Interviewer: The target is an Hpt domain protein from Bermanella, with this sequence: MSSIDQHQMSELKEIMEDDFQDLIDTYLRDTERKLSDIQQALDAGDSQKVGELAHSLKGASANICALPLSELCATLERQGKSNDLQSSPQILQSIQTEYQSVKTALNQL

The starting nanobody, numbered sequentially along its chain, is: QVKLQQSGGGLVQPGGSLRLSCAASESIYGFVLMGWYRQAPGNQRELVATITGKGRTKYADSVKGRFTISRDNAKNTVYLQMNNLEPGDTAVYYCNLFIYSDDEGLQDYWGQGTQVTVSS

The predicted pose of the binder on its target:
């Protein structure tokens, strides 16, 4: 299905009305900042920080109904918590690709 | 971790009033959506009232004019004032906070539930 469950998001949009755009803007800004922070943590080999940042993105993405992105973040979170970053660069690339799809879908709401 | 503590339920006769409270264990910032839901036995949970971060309120048709949602940001608390209660209002009431934090991002928190019983 799509990167966003549009039915669930349309219900939230109906409730929030004018506040919905603020939610979207905040999510996009925060996610882009955290993706940059994850890259920096990977470069530094800081697996605990990778796990913490991925955990935050997992929760935020699930709560805006971006379930494929949330699942990728869950994978990176597990890698960070187990201190095993061998495939984390490839997972981060997948996260960045899926994020662009999510961003496109959110901007069309 | 934010935890929600509910209070204020109980047994009341038709026509009576109750005030439900939902207090967060920590300071809340970045409010997106706060609400009250209810679930009677054998039914799905239904939305009762919401209030957004900017103060916009919405109510289920069944409670309009009788219930009022409000919040006190200084106390990190959301309230539901319930007036002119009817037996059909009998349910477990849950508060829900949909909030943004830097440490956990956008998270959805639920209170433990409080029973409201309206019977003659």

Designer: All the structures and binding effects we discuss are computed predictions, and none is a measurement.

Interviewer: The first variant has leucine in place of Phe31, glycine in place of Lys54, isoleucine in place of Thr57 and leucine in place of Tyr100. How does it fare?

Designer: It ranks far lower than the start and cannot be placed reliably on the target. Lys54 in CDR2 normally forms salt bridges with the target's Asp19 and Asp22, while Tyr100 in CDR3 rests against its Thr26 and Asp30. Losing the charge or the ring may matter more than the other edits, whose positions lack steady contacts.

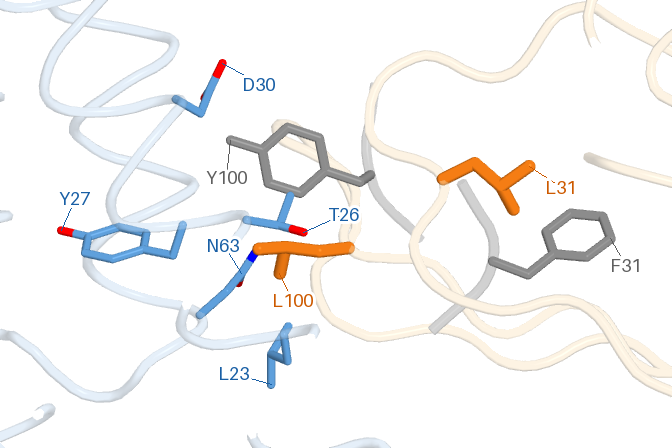
Leucine in place of Tyr100 and Phe31 is shown with target residues including Thr26 and Asp30, with old side chains gray, new ones orange and the target's blue. Dashes in these pictures mark polar contacts in a single prediction; only those that persist from model to model count as bonds in the text.

Interviewer: What about lysine in place of Thr52 and phenylalanine in place of Leu106?

Designer: The pair is expected to reduce affinity sharply, and no dependable pose emerges. Thr52 in CDR2 hydrogen-bonds to the target's Asp19, and Leu106 in CDR3 nestles against its Leu23, Ala60 and Asn63. Either larger replacement might fit poorly.

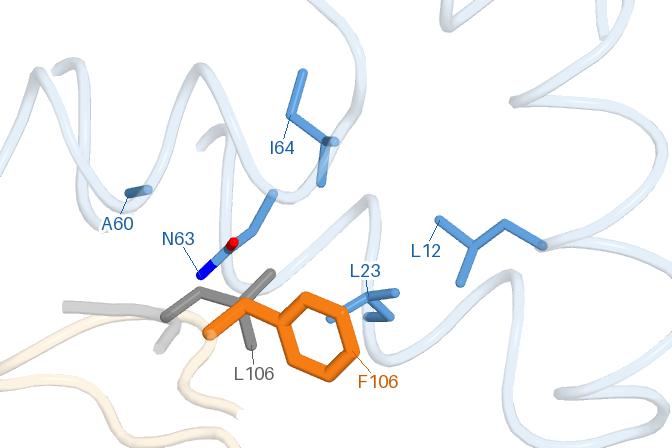
Phenylalanine in place of Leu106 is shown with the target's Leu23, Ala60 and Asn63.

Interviewer: And threonine in place of Phe98, with aspartate in place of Gly105?

Designer: This ranks far lower, again with an uncertain pose. Both edits fall in CDR3. One removes a ring lying against the target's Asn63; the other adds charge and limits flexibility where the loop grazes its Lys34 and Ser56.

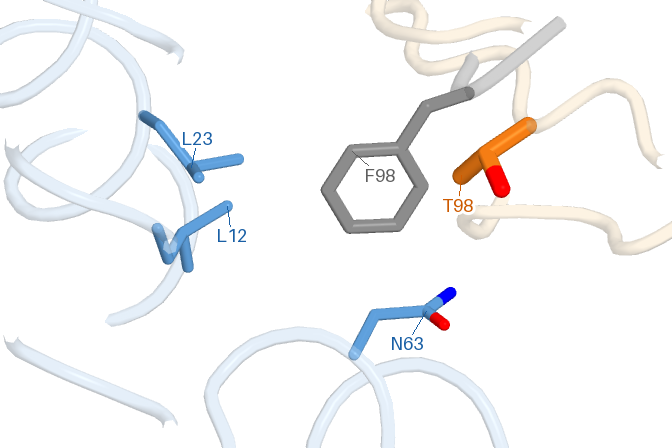
Threonine in place of Phe98 is shown with the target's Leu12, Leu23 and Asn63.

Interviewer: Suppose we take tyrosine in place of Leu33, lysine in place of Thr52 and glutamine in place of Phe98.

Designer: Predicted affinity falls steeply, with no trustworthy placement. Leu33 in CDR1 touches the target's Ile15 in the starting design, so three contacting residues change at once. Lysine at 52 and loss of Phe98 both recur from earlier variants, which makes them suspects.

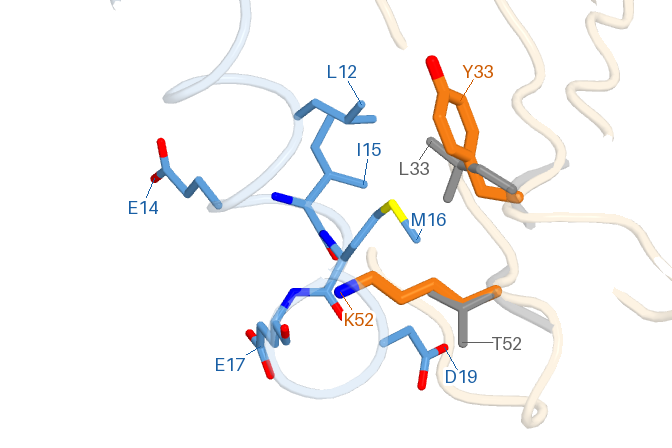
Lysine in place of Thr52 and tyrosine in place of Leu33 are laid onto the earlier pose, with the target's Ile15, Met16 and Asp19.

Interviewer: How about serine in place of Gly30, tyrosine in place of Lys58 and tyrosine in place of Glu104?

Designer: This variant ranks far higher and becomes the running best. Position 58 in CDR2 trades a salt bridge with the target's Glu17 for a hydrogen bond to its Glu11 and packing along its Glu11, Glu14 and Ile15. Tyrosine plausibly suits that helix by offering both a broad ring and a hydroxyl. In CDR3, Tyr104 gains a backbone hydrogen bond to the target's Lys34. Ser30 has no steady contact, and the credit cannot be divided.

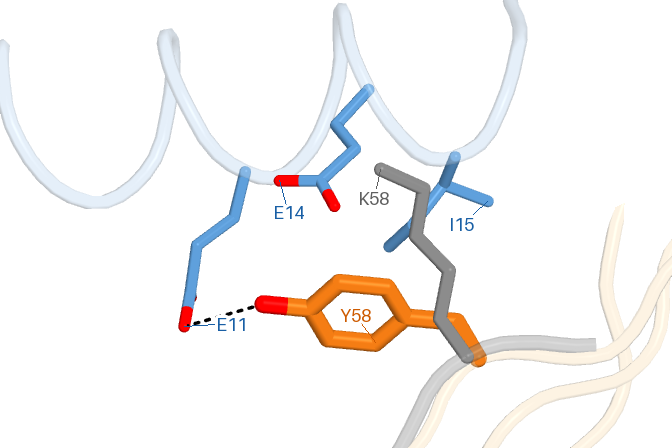
Tyrosine in place of Lys58 is shown with the target's Glu11, Glu14 and Ile15, the old binder laid onto the new pose.

Interviewer: What comes of valine in place of Thr50 and alanine in place of Ile99?

Designer: They are expected to enhance affinity, and both carry forward. In the running best, Thr50 in CDR2 only brushes the target's Ile15, whereas valine settles against it. Swapping a hydroxyl for a methyl probably suits that nonpolar neighbor. Position 99 makes no steady contact, though it could act indirectly.

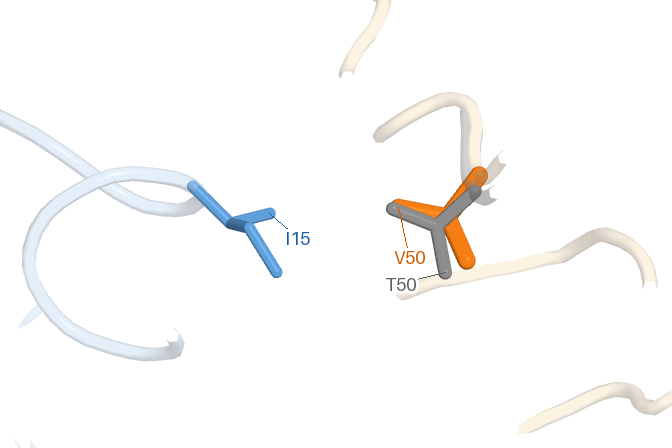
Valine in place of Thr50 is shown with the target's Ile15.

Interviewer: Now take lysine in place of Tyr58, tryptophan in place of Tyr100, glutamate in place of Tyr104 and asparagine in place of Asp108.

Designer: That ranks far lower, and the pose shifts. Lys58 regains the salt bridge with the target's Glu17 but gives up its Glu11 and Glu14, and Glu104 loses the bond to its Lys34. Trp100 touches more of the target, and Asn108 keeps a hydrogen bond to the target's Asn63. Undoing the two recent tyrosines is a plausible cause.

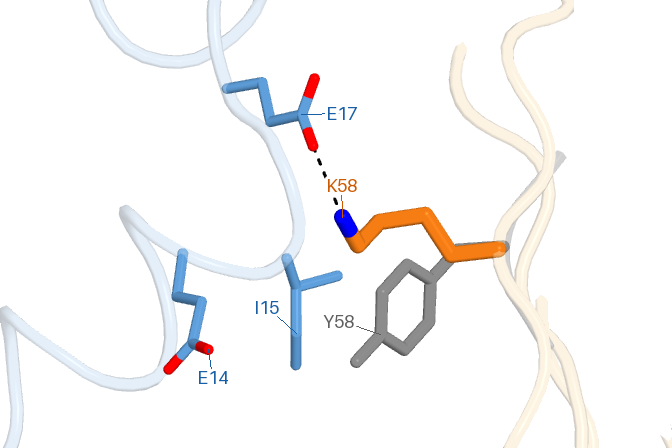
Lysine in place of Tyr58 is shown with the target's Glu14, Ile15 and Glu17, the old binder laid onto the new pose.

Interviewer: What happens with tyrosine in place of Leu33 and glutamate in place of Asp102?

Designer: Expected affinity is essentially unchanged, so the running best stands. Position 33 exchanges packing on the target's Met16 for a hydrogen bond to its Asn63. Elsewhere, Tyr104 gains a backbone bond to the target's Ser56, while Leu106 leaves its Ala60. These may cancel out. Position 102 has no steady contact either way.

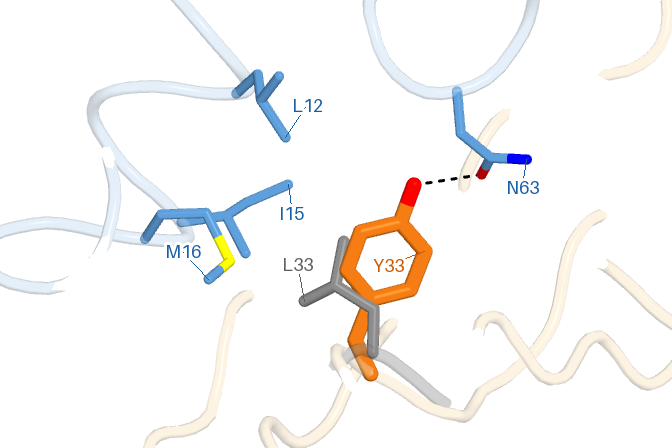
Tyrosine in place of Leu33 is shown with the target's Ile15, Met16 and Asn63.

Interviewer: And tyrosine in place of Leu33 and glutamate in place of Asp102, joined by serine in place of Gly53 and serine in place of Asn96?

Designer: This combination ranks higher, and all four edits enter the running best. Tyr33 now reaches the target's Asn63 while also lying against its Met16. The two serines are the only difference from the previous variant, yet neither touches the target steadily. They may help position the loops, but the contacts leave that unexplained.

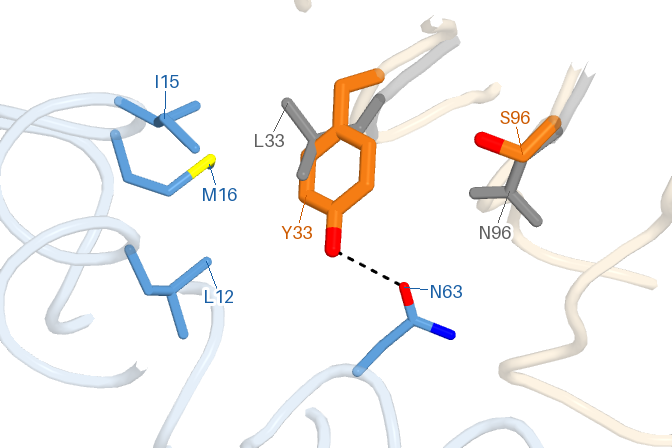
Tyrosine in place of Leu33 and serine in place of Asn96 are shown with the target's Met16 and Asn63.

Interviewer: Consider asparagine in place of Arg56, glutamine in place of Phe98, methionine in place of Leu106 and tyrosine in place of Asp108.

Designer: A large reduction in affinity is expected, and the binder moves. Arg56's salt bridges with the target's Glu17 and Asp19 disappear, as does Phe98's packing on its Leu23 and Ala60. Leu106 in the running best makes backbone bonds to the target's Asp30, Lys34 and Ser56; methionine keeps only the first. Tyr108 touches the target's Asn63 without aspartate's hydrogen bond. The damage is probably shared.

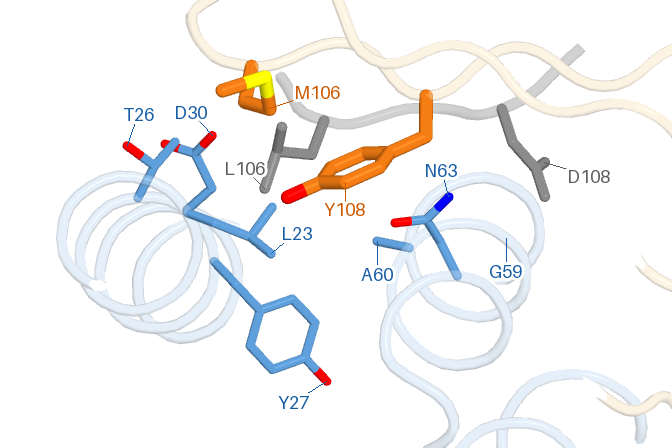
Methionine in place of Leu106 and tyrosine in place of Asp108 are shown with the target's Thr26, Asp30, Ala60 and Asn63.

Interviewer: What of isoleucine in place of Thr52, histidine in place of Lys54, proline in place of Gly105 and arginine in place of Gln107?

Designer: The variant ranks far lower, in a displaced pose. Position 52 moves from the target's Ile15 to its Met16, and His54, shorter and mostly neutral, loses the salt bridge with its Asp19. Arg107 finds no steady partner, and proline may distort CDR3. Val32 and Tyr33 lose contacts too, so the disruption spreads beyond the edits.

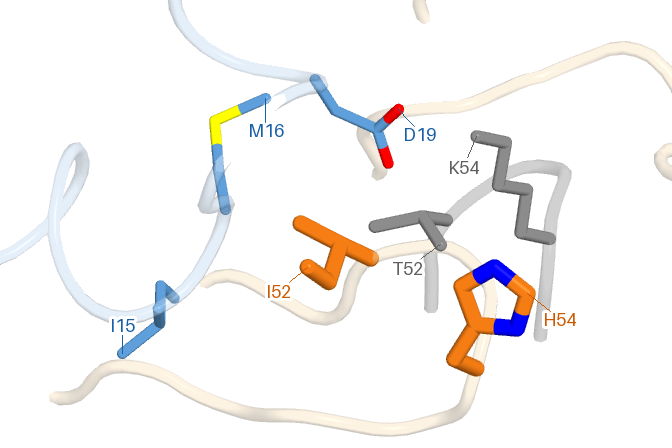
Isoleucine in place of Thr52 and histidine in place of Lys54 are shown with the target's Ile15, Met16 and Asp19.

Interviewer: How do phenylalanine in place of Tyr104 and serine in place of Gly105 do?

Designer: They are expected to reduce affinity greatly. In the running best, Tyr104 hydrogen-bonds to the target's Glu52, leans on its Glu52 and Leu53, and makes backbone bonds to its Lys34 and Ser56. Phe104 keeps none of these, and Leu106 loses its backbone bond to the target's Asp30. The missing hydroxyl could be responsible, or the loop may need glycine's flexibility.

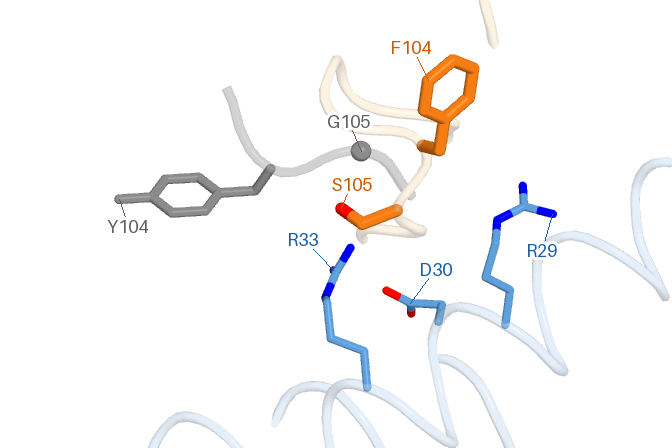
Phenylalanine in place of Tyr104 and serine in place of Gly105 are shown with the target's Arg29, Asp30 and Arg33, the old binder laid onto the new pose.

Interviewer: And valine in place of Thr52, with arginine in place of Lys54?

Designer: It ranks about level, and neither edit is kept. Valine matches threonine's size and still sits against the target's Ile15, while arginine preserves the salt bridge with its Asp19. Shape at 52 and charge at 54 seem to count more than exact identity.

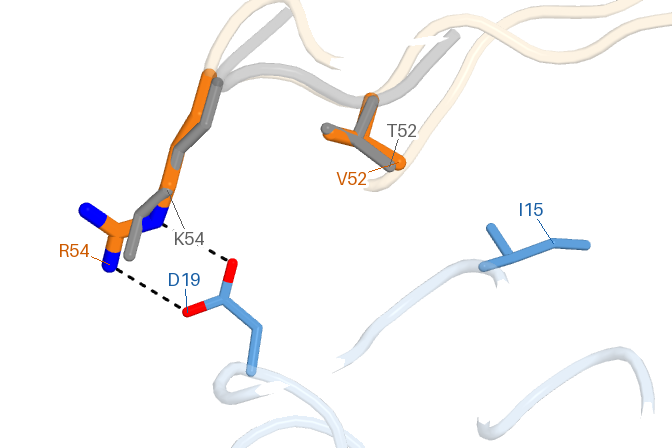
Arginine in place of Lys54 and valine in place of Thr52 are shown with the target's Ile15 and Asp19.

Interviewer: What about glutamine in place of Val50, leucine in place of Arg56, histidine in place of Tyr58 and isoleucine in place of Phe98?

Designer: This ranks far lower and yields no reliable pose. It puts a polar group where valine meets the target's Ile15, removes a positive charge facing its Glu17 and Asp19, and replaces two well-packed rings. Any of these could contribute.

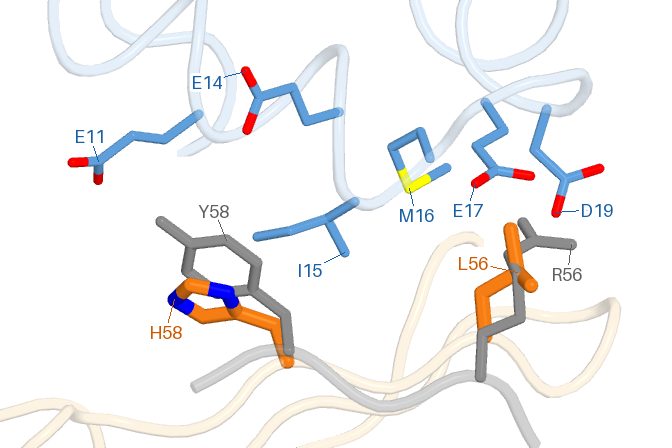
Leucine in place of Arg56 and histidine in place of Tyr58 are shown with the target's Glu11, Glu14, Glu17 and Asp19.

Interviewer: Take glutamate in place of Tyr58 and serine in place of Tyr100.

Designer: The pair is expected to reduce affinity. Glu58 still touches the target's Ile15, but loses the bond to its Glu11 and brings a negative charge near its Glu14, which likely repels it. The small Ser100 no longer reaches the target's Thr26.

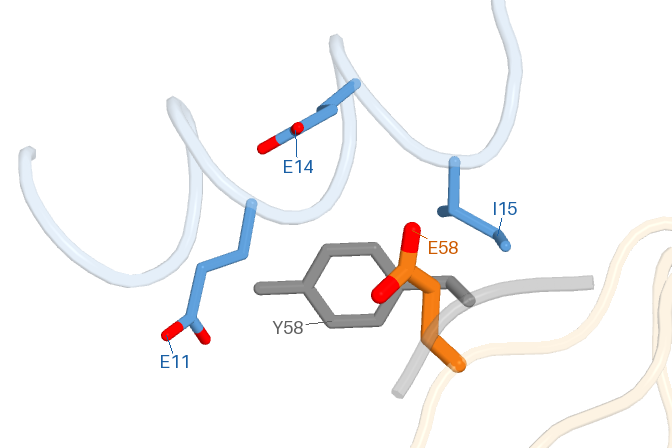
Glutamate in place of Tyr58 is shown with the target's Glu11, Glu14 and Ile15.

Interviewer: And arginine in place of both Phe98 and Tyr100?

Designer: That variant ranks far lower. Arg100 forms a salt bridge with the target's Asp22, and Arg98 bonds to the backbone of its Ala60. But the pose shifts, costing Val32, Lys54 and Tyr58 some packing. New polar contacts apparently fail to make up for the lost rings and the rearrangement.

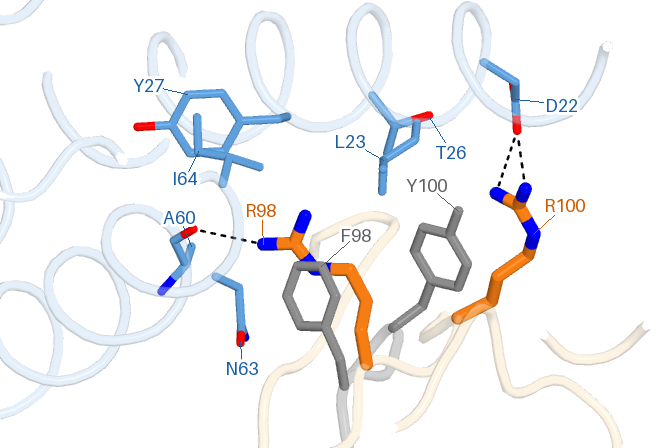
Arginine in place of Phe98 and Tyr100 is shown with the target's Asp22, Leu23, Ala60 and Asn63.

Interviewer: Which design is best overall?

Designer: The one carrying Ser30, Tyr33, Val50, Ser53, Tyr58, Ser96, Ala99, Glu102 and Tyr104. It ranks far higher than the start, with a confidently predicted interface. Its sequence is: QVKLQQSGGGLVQPGGSLRLSCAASESIYSFVYMGWYRQAPGNQRELVAVITSKGRTYYADSVKGRFTISRDNAKNTVYLQMNNLEPGDTAVYYCSLFAYSEDYGLQDYWGQGTQVTVSS

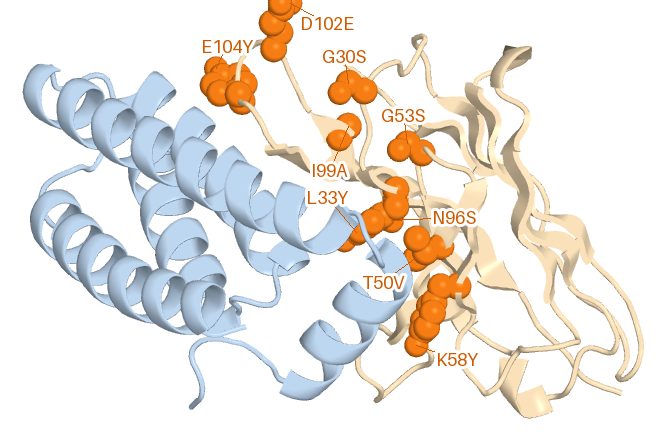
The final complex shows the target in pale blue, the binder in pale orange and side chains that differ from the start as orange spheres.

Interviewer: What does this target want from a binder?

Designer: The predictions favor nonpolar cover for the target's Ile15, Met16 and Leu23, supplied by the binder's Val50, Val32 and Phe98, with a small branched residue at 52. They favor positive side chains at binder positions 54 and 56, facing the target's Asp19 and Glu17.

Tyrosines suit spots offering both packing and a hydrogen bond: binder position 58 by the target's Glu11, 33 by its Met16 and Asn63, and 104 by its Glu52. In CDR3, Tyr100 and Leu106 cover the target's Thr26, Asp108 bonds to its Asn63, and the loop's backbone engages its Asp30, Lys34 and Ser56.

The predictions argue against negative charge at binder position 58, long side chains at 52, losing the charge at 54 or 56, and replacing Phe98, Tyr100 or the Tyr104–Gly105–Leu106 stretch. Since every variant combines edits, advice on any single position remains an inference.